Nanobody variants against a DUF4351 domain-containing protein from Pseudomonadota

Target sequence: QGIQQGIQQGIQQGIQQGRVEGRHEGEALLLARLLARRFGPLPDWVDQRLAQASDDELNSWGEAMLSAPTLAAVFSERQH

Starting nanobody, numbered sequentially along its chain: EVQLVESGGGLVQAGGSLRLSCVASGITIENDILAWYRQPPGNERDWVATIFEEFALYADSVKGRFTVSRDNAKNTLYLQMNSLEPEDTATYYCWDLDNQIWGQGTLVTVSS

The two are predicted to dock like this:
């Protein structure tokens, strides 16, 4: 409960304030919203994967999610 | 009828700027995931940028130079392209994920 509320508040603040670290966090939040919009509520492993993502991974997954047939396919090992 | 129509392409010198528009008709794009793609001559269509609400993602090759935006009152998606390079030469397409439709494309040629 508290973790979910803290995550949502941190998300909104990062987007609204444009902090120094906000660019990377903003991209991860957008990707999470895109994934949830397309595939429904996200399992916890997605949040963990996004939290540890590099910029290159976020970009690659942002492209893949537009056409991937499933949530798991977005995160395939050979994604470029 | 439902369609997306891109415009604003043309010939521009390297270092220049262009603003592309994608006007939607027959649908409302306000709550949709929208994207720009481009197809360089003789190559496959490449992702450029995605926008949902006020949030955007960009391909690494265009970050810092291109800005995607929308005007919901005009039902229009935009791509502001700055610091254009010859490698940006392509036909640019807008795409609506939620409705699964593509525009017809607008050609951008960047000369050196």
């Amino acid at each position: 409960q508290g973790i979910q509320q803290g995550i949502q508040q941190g998300i909104q603040q990062g987007i609204q304030q444009g902090r120094v670290e906000g660019r990377h966090e903003g991209e991860a939040l957008l990707l999470a919203r895109l994934l949830a919009r397309r595939f429904g509520p996200l399992p916890d492993w997605v949040d963990q994967r996004l939290a540890q993502a590099s910029d290159d991974e976020l970009n690659s997954w942002g492209e893949a999610m537009l056409s991937a047939p499933t949530l798991a396919a977005v995160f395939s090992e050979r994604q470029h | 009828e439902v369609q997306l129509v891109e415009s604003g392409g043309g010939l521009v010198q390297a270092g220049g700027s262009l603003r592309l528009s994608c006007v939607a008709s027959g649908i409302t794009i306000e709550n949709d995931i929208l994207a720009w793609y481009r197809q360089p001559p003789g190559n496959e269509r490449d992702w450029v940028a995605t926008i949902f609400e006020e949030f955007a993602l960009y391909a690494d090759s265009v970050k810092g130079r291109f800005t995607v935006s929308r005007d919901n009152a005009k039902n229009t998606l935009y791509l502001q392209m700055n610091s254009l390079e010859p490698e940006d030469t392509a036909t640019y397409y807008c795409w609506d994920l939620d409705n699964q439709i593509w525009g017809q494309g607008t050609l951008v040629t960047v000369s050196s």

All structures and binding effects here are a model's predictions, plausible but unmeasured.

1. The binder's CDR2 takes two replacements, A to T at position 56 and L to F at position 57. A56 grazes target L30, while L57 rests against target E27 and L30. The complex is likely looser than with the parent sequence, which is kept. The model finds no reliable docking. Added bulk may crowd the target helix, though either replacement could be responsible.

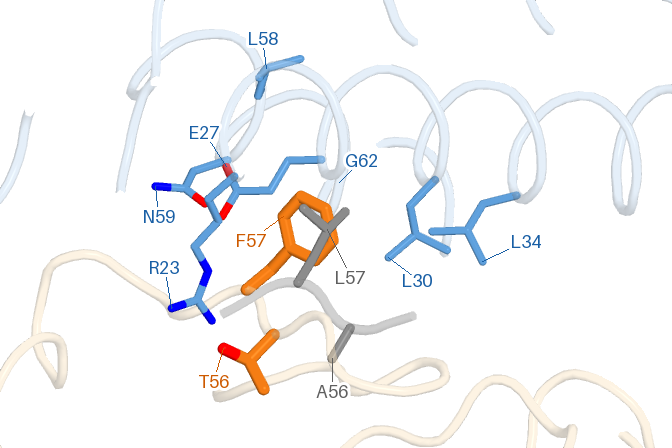
A56T and L57F near target E27 and L30, with old side chains gray, new ones orange and target residues blue. In every panel, a dashed line is a polar contact in that particular model; a bond that most other predictions lack is treated as absent in the text.

2. In CDR1, D becomes H at position 32 and I becomes F at position 33. Binder D32 only brushes target R37, and I33 sits against target L34 and R37. Predicted affinity decreases sharply, and the variant's placement is uncertain. An oversized ring or the loss of an acid near arginine could explain this.

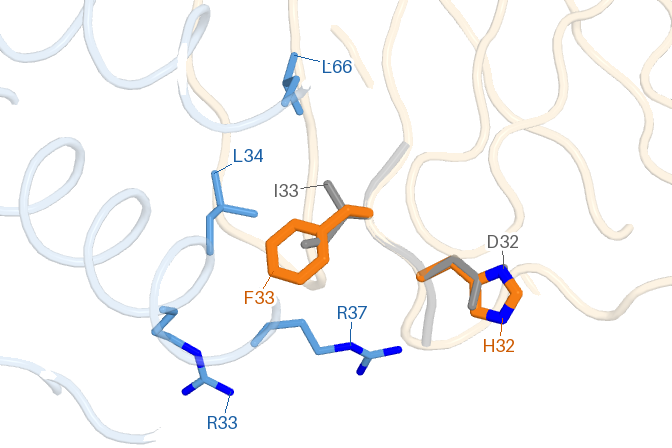
D32H and I33F overlaid on the parent pose, near target L34 and R37.

3. The replacement is I to D at binder position 33, where isoleucine meets target L34 and R37. Modelled engagement wanes greatly, with no dependable pose. Although aspartate can pair with arginine, this position probably needs a nonpolar surface against the leucine, where burying a charge would be costly.

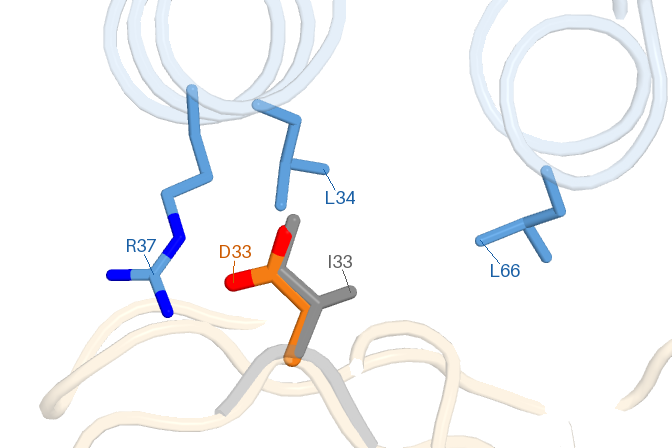
I33D overlaid on the parent pose, beside target L34 and R37.

4. This variant changes F to V at binder position 52, whose ring lies across target L30, R33 and L34. All told, it is predicted to bind more weakly. No convincing arrangement emerges, and valine is probably too short to cover the same patch.

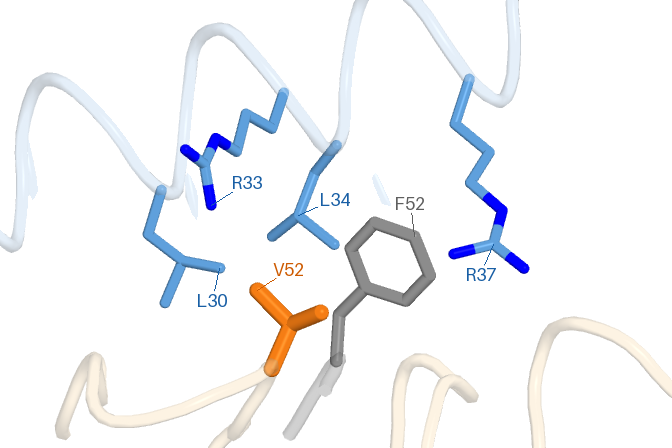
F52V facing target L30, R33 and L34.

5. CDR2 receives F to D at position 55 and L to K at position 57. Both original binder residues contact target L30, and L57 also meets target E27. The complex is likely far looser than with the parent sequence, and the model cannot settle on a pose. Complementary charges lie nearby on the target, but together the replacements presumably strip hydrophobic cover from its L30.

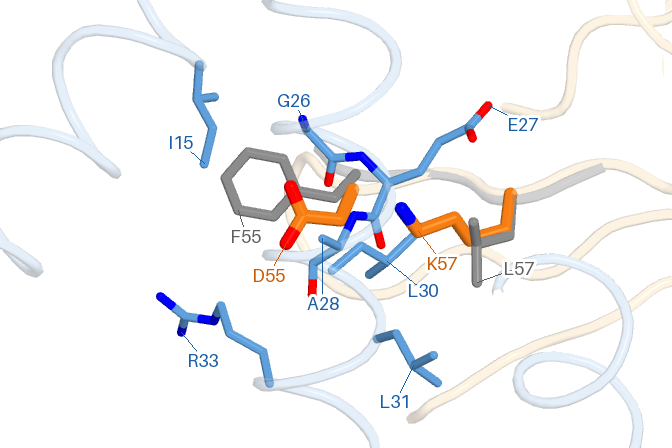
F55D and L57K overlaid on the parent pose, near target E27, L30 and R33.

6. The replacement is L to Y at binder position 57, which leans on target E27 and L30. Computed affinity falls steeply, and docking becomes unreliable. Together with the earlier phenylalanine variant, this suggests that the space accommodates a rigid ring poorly.

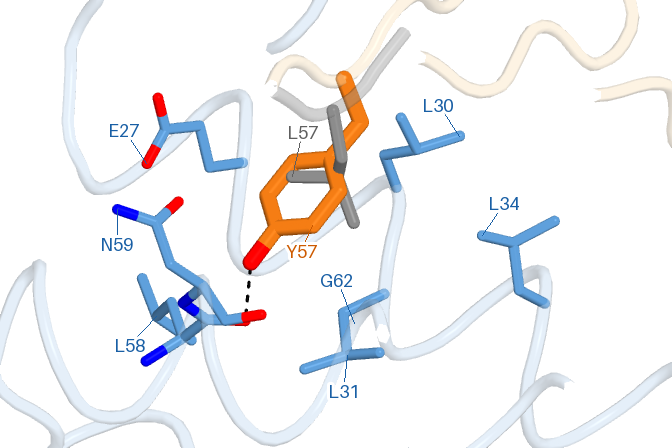
L57Y among target E27, L30, L58 and G62.

7. The binder changes A to Q at position 59 in CDR2 and L to Y at position 97 in CDR3. A59 has no consistent target contact, whereas L97 lies against target L66. Predicted engagement wanes, and the parent sequence remains the starting design. Without a trustworthy pose, the contacts cannot say which replacement matters.

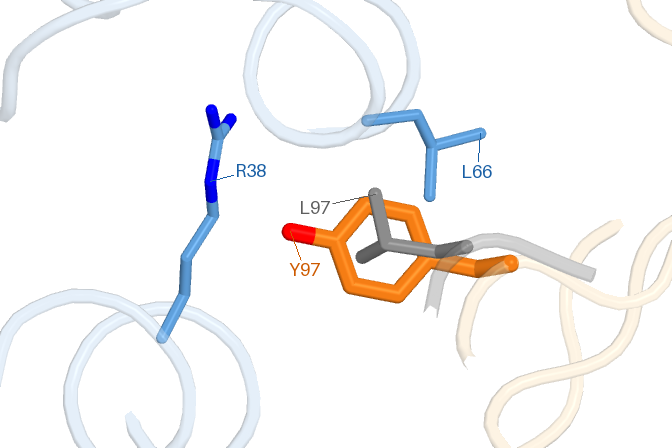
L97Y near target R38 and L66.

8. The replacement is F to M at binder position 55, where the ring contacts target L30. Overall, the variant is expected to bind more strongly, and it becomes the parent sequence. Methionine keeps that contact and also reaches target R33. Its flexible, nonpolar chain may follow the helix surface more closely than a ring can.

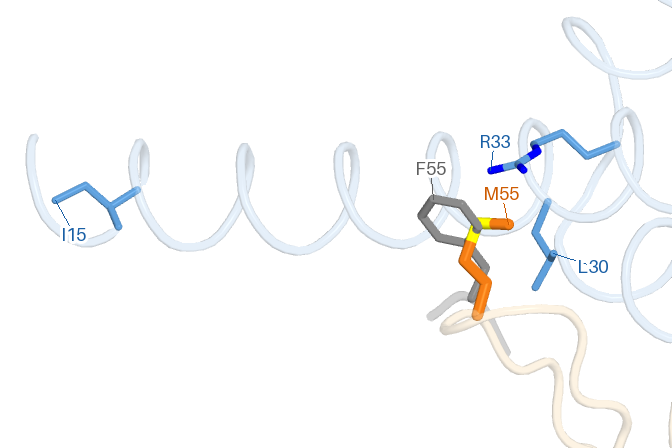
F55M beside target L30 and R33.

9. Next comes L to Y alone at binder position 97, where leucine now touches target R38 as well as L66. The complex is likely much looser than with the parent sequence, and no credible pose appears. Tyrosine may be too bulky here, which could also account for variant 7.

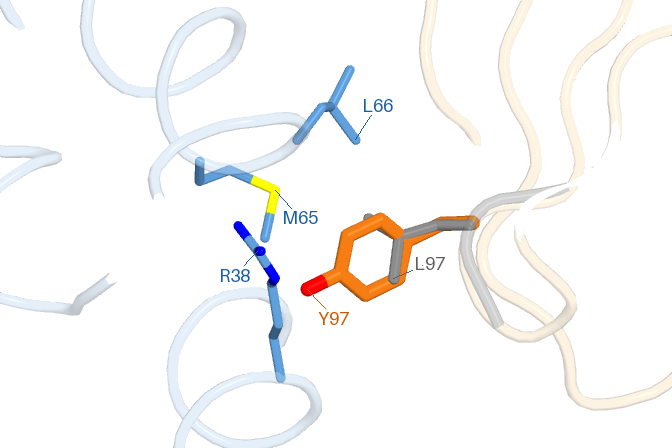
L97Y overlaid on the parent pose, near target R38 and L66.

10. This variant combines L to M at position 57 with W to V at position 95. Binder L57 contacts target E27 and L30. Binder W95, which met target L66 in the starting design, has no stable contact in this parent. Predicted affinity decreases, so the pair is dropped. M57 keeps the leucine's partners and adds target L58, while V95 makes no lasting contact. Elsewhere, binder D60 gains a hydrogen bond to target N59, and binder T50 loses target L34, hinting at a less favorable seating.

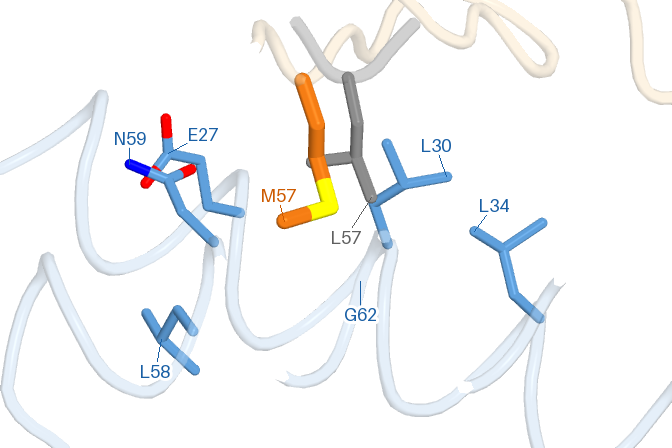
L57M near target E27, L30 and L58.

11. The sole replacement is L to M at binder position 57, against target E27 and L30. Modelled engagement intensifies, making this the parent sequence. Methionine retains both partners and extends to target G62, perhaps fitting the space that glycine leaves open. The result points to the valine at position 95 as the liability in variant 10, possibly because tryptophan supports CDR3.

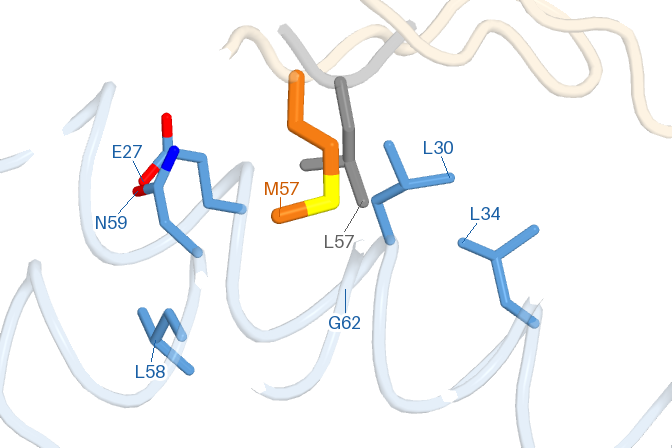
L57M among target E27, L30 and G62.

12. The replacement is Y to T at binder position 58, which only skims target N59. On balance, the variant is predicted to bind about as well as the parent sequence, which stays. Threonine is equally peripheral. Binder D60 gains packing and a backbone hydrogen bond with target N59, and binder K63 reaches target R23, without evident benefit.

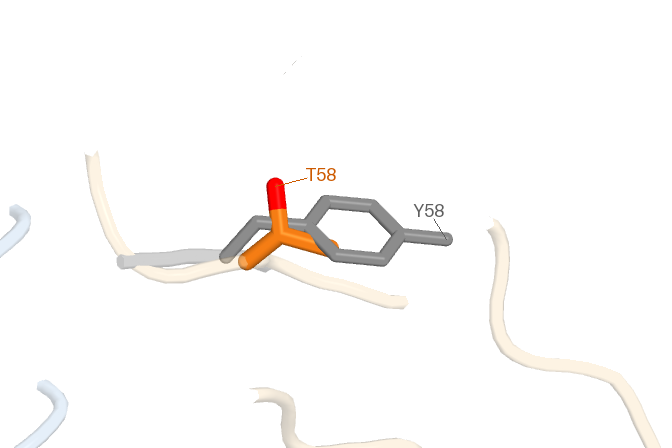
Y58T, with no target residue close enough to be drawn.

13. This variant changes M to Y at binder position 55, now nestled against target L29, L30 and R33. The complex is likely far looser than with the parent sequence. Tyrosine keeps target L30 but otherwise meets target I11, I15 and G26, and hydrogen-bonds to the I11 backbone. These contacts suggest an altered pose that does not compensate for losing methionine's fit.

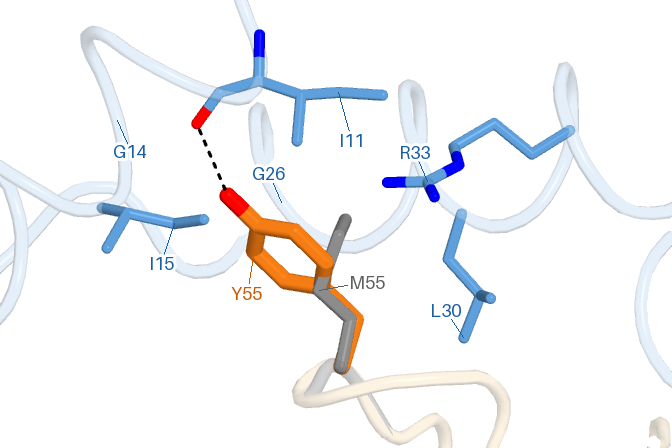
M55Y near target I11, I15, G26 and L30, with the parent binder overlaid on the variant's pose.

14. The binder takes I to D at position 33 and A to V at position 56. I33 rests on target L34 and R37, and A56 scarcely reaches target L30. Expected affinity drops greatly, with no well-defined docking. Aspartate alone had a similar effect in variant 3, so little can be inferred about the valine.

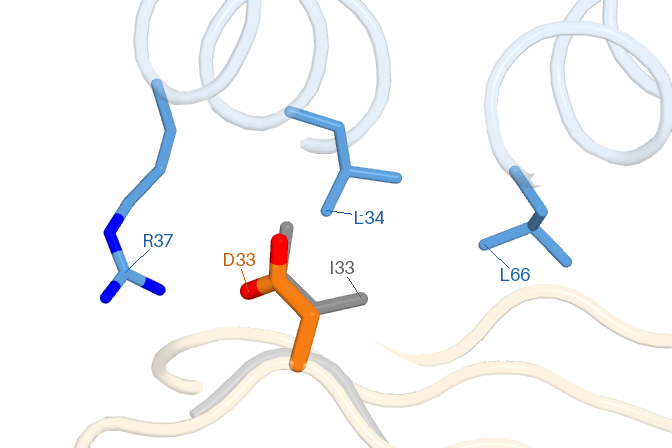
I33D overlaid on the parent pose, beside target L34 and R37.

15. The replacement is D to N at binder position 32, at the fringe of target R37. Predicted engagement persists essentially unchanged, and the parent sequence is retained. Asparagine makes the same glancing contact, suggesting that the charge contributes little here.

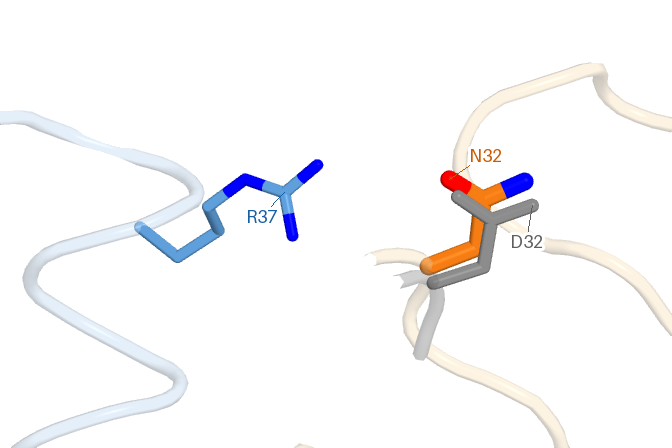
D32N near target R37.

16. This variant pairs E to G at position 54 with L to V at position 97. Binder E54 has no persistent target contact, while L97 touches target R38 and L66. All told, it is predicted to bind more strongly, and both replacements are kept. G54 stays clear of the target, V97 retains only target L66, and binder W47 loses its own contact with that leucine. These contacts do not explain the gain, and neither replacement can be credited alone.

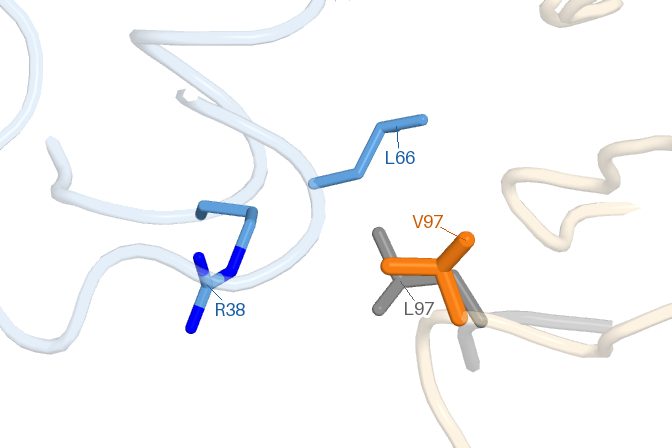
L97V near target R38 and L66.

The best design carries E54G, F55M, L57M and L97V. It is predicted to bind far better than the starting nanobody, with moderate confidence in the modelled interface.

Final sequence: EVQLVESGGGLVQAGGSLRLSCVASGITIENDILAWYRQPPGNERDWVATIFEGMAMYADSVKGRFTVSRDNAKNTLYLQMNSLEPEDTATYYCWDVDNQIWGQGTLVTVSS

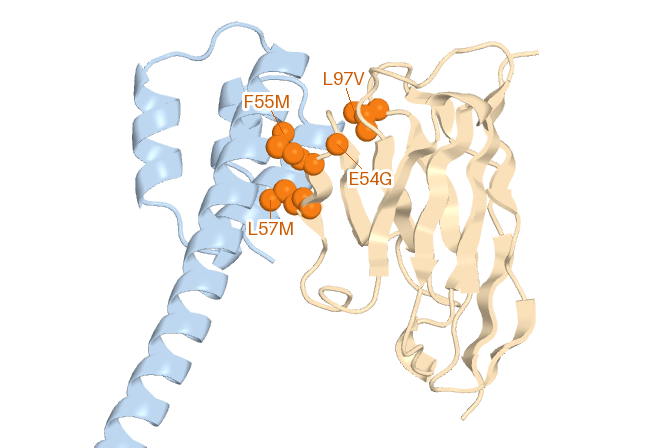
The final complex, with the target pale blue, the binder pale orange and side chains that differ from the start as orange spheres.

The predictions favor nonpolar cover over target L30 and L34. On the binder, that means isoleucine at position 33, phenylalanine at 52 and flexible methionines at 55 and 57. Target L66 is met by binder Y37, W95 and a compact aliphatic residue at 97. Salt bridges surround this core, joining binder E53 to target R33, binder D32 and D98 to target R37, and binder K63 to target E27, although these are largely untested and D32 appears replaceable by asparagine.

The modelled results argue against aspartate at binder position 33, charging 55 and 57 together, shrinking 52 or probably 95 to valine, and placing tyrosine at 55, 57 or 97. Close-fitting hydrophobic side chains on the target's leucines, with charges kept to the rim, are what the predictions favor most.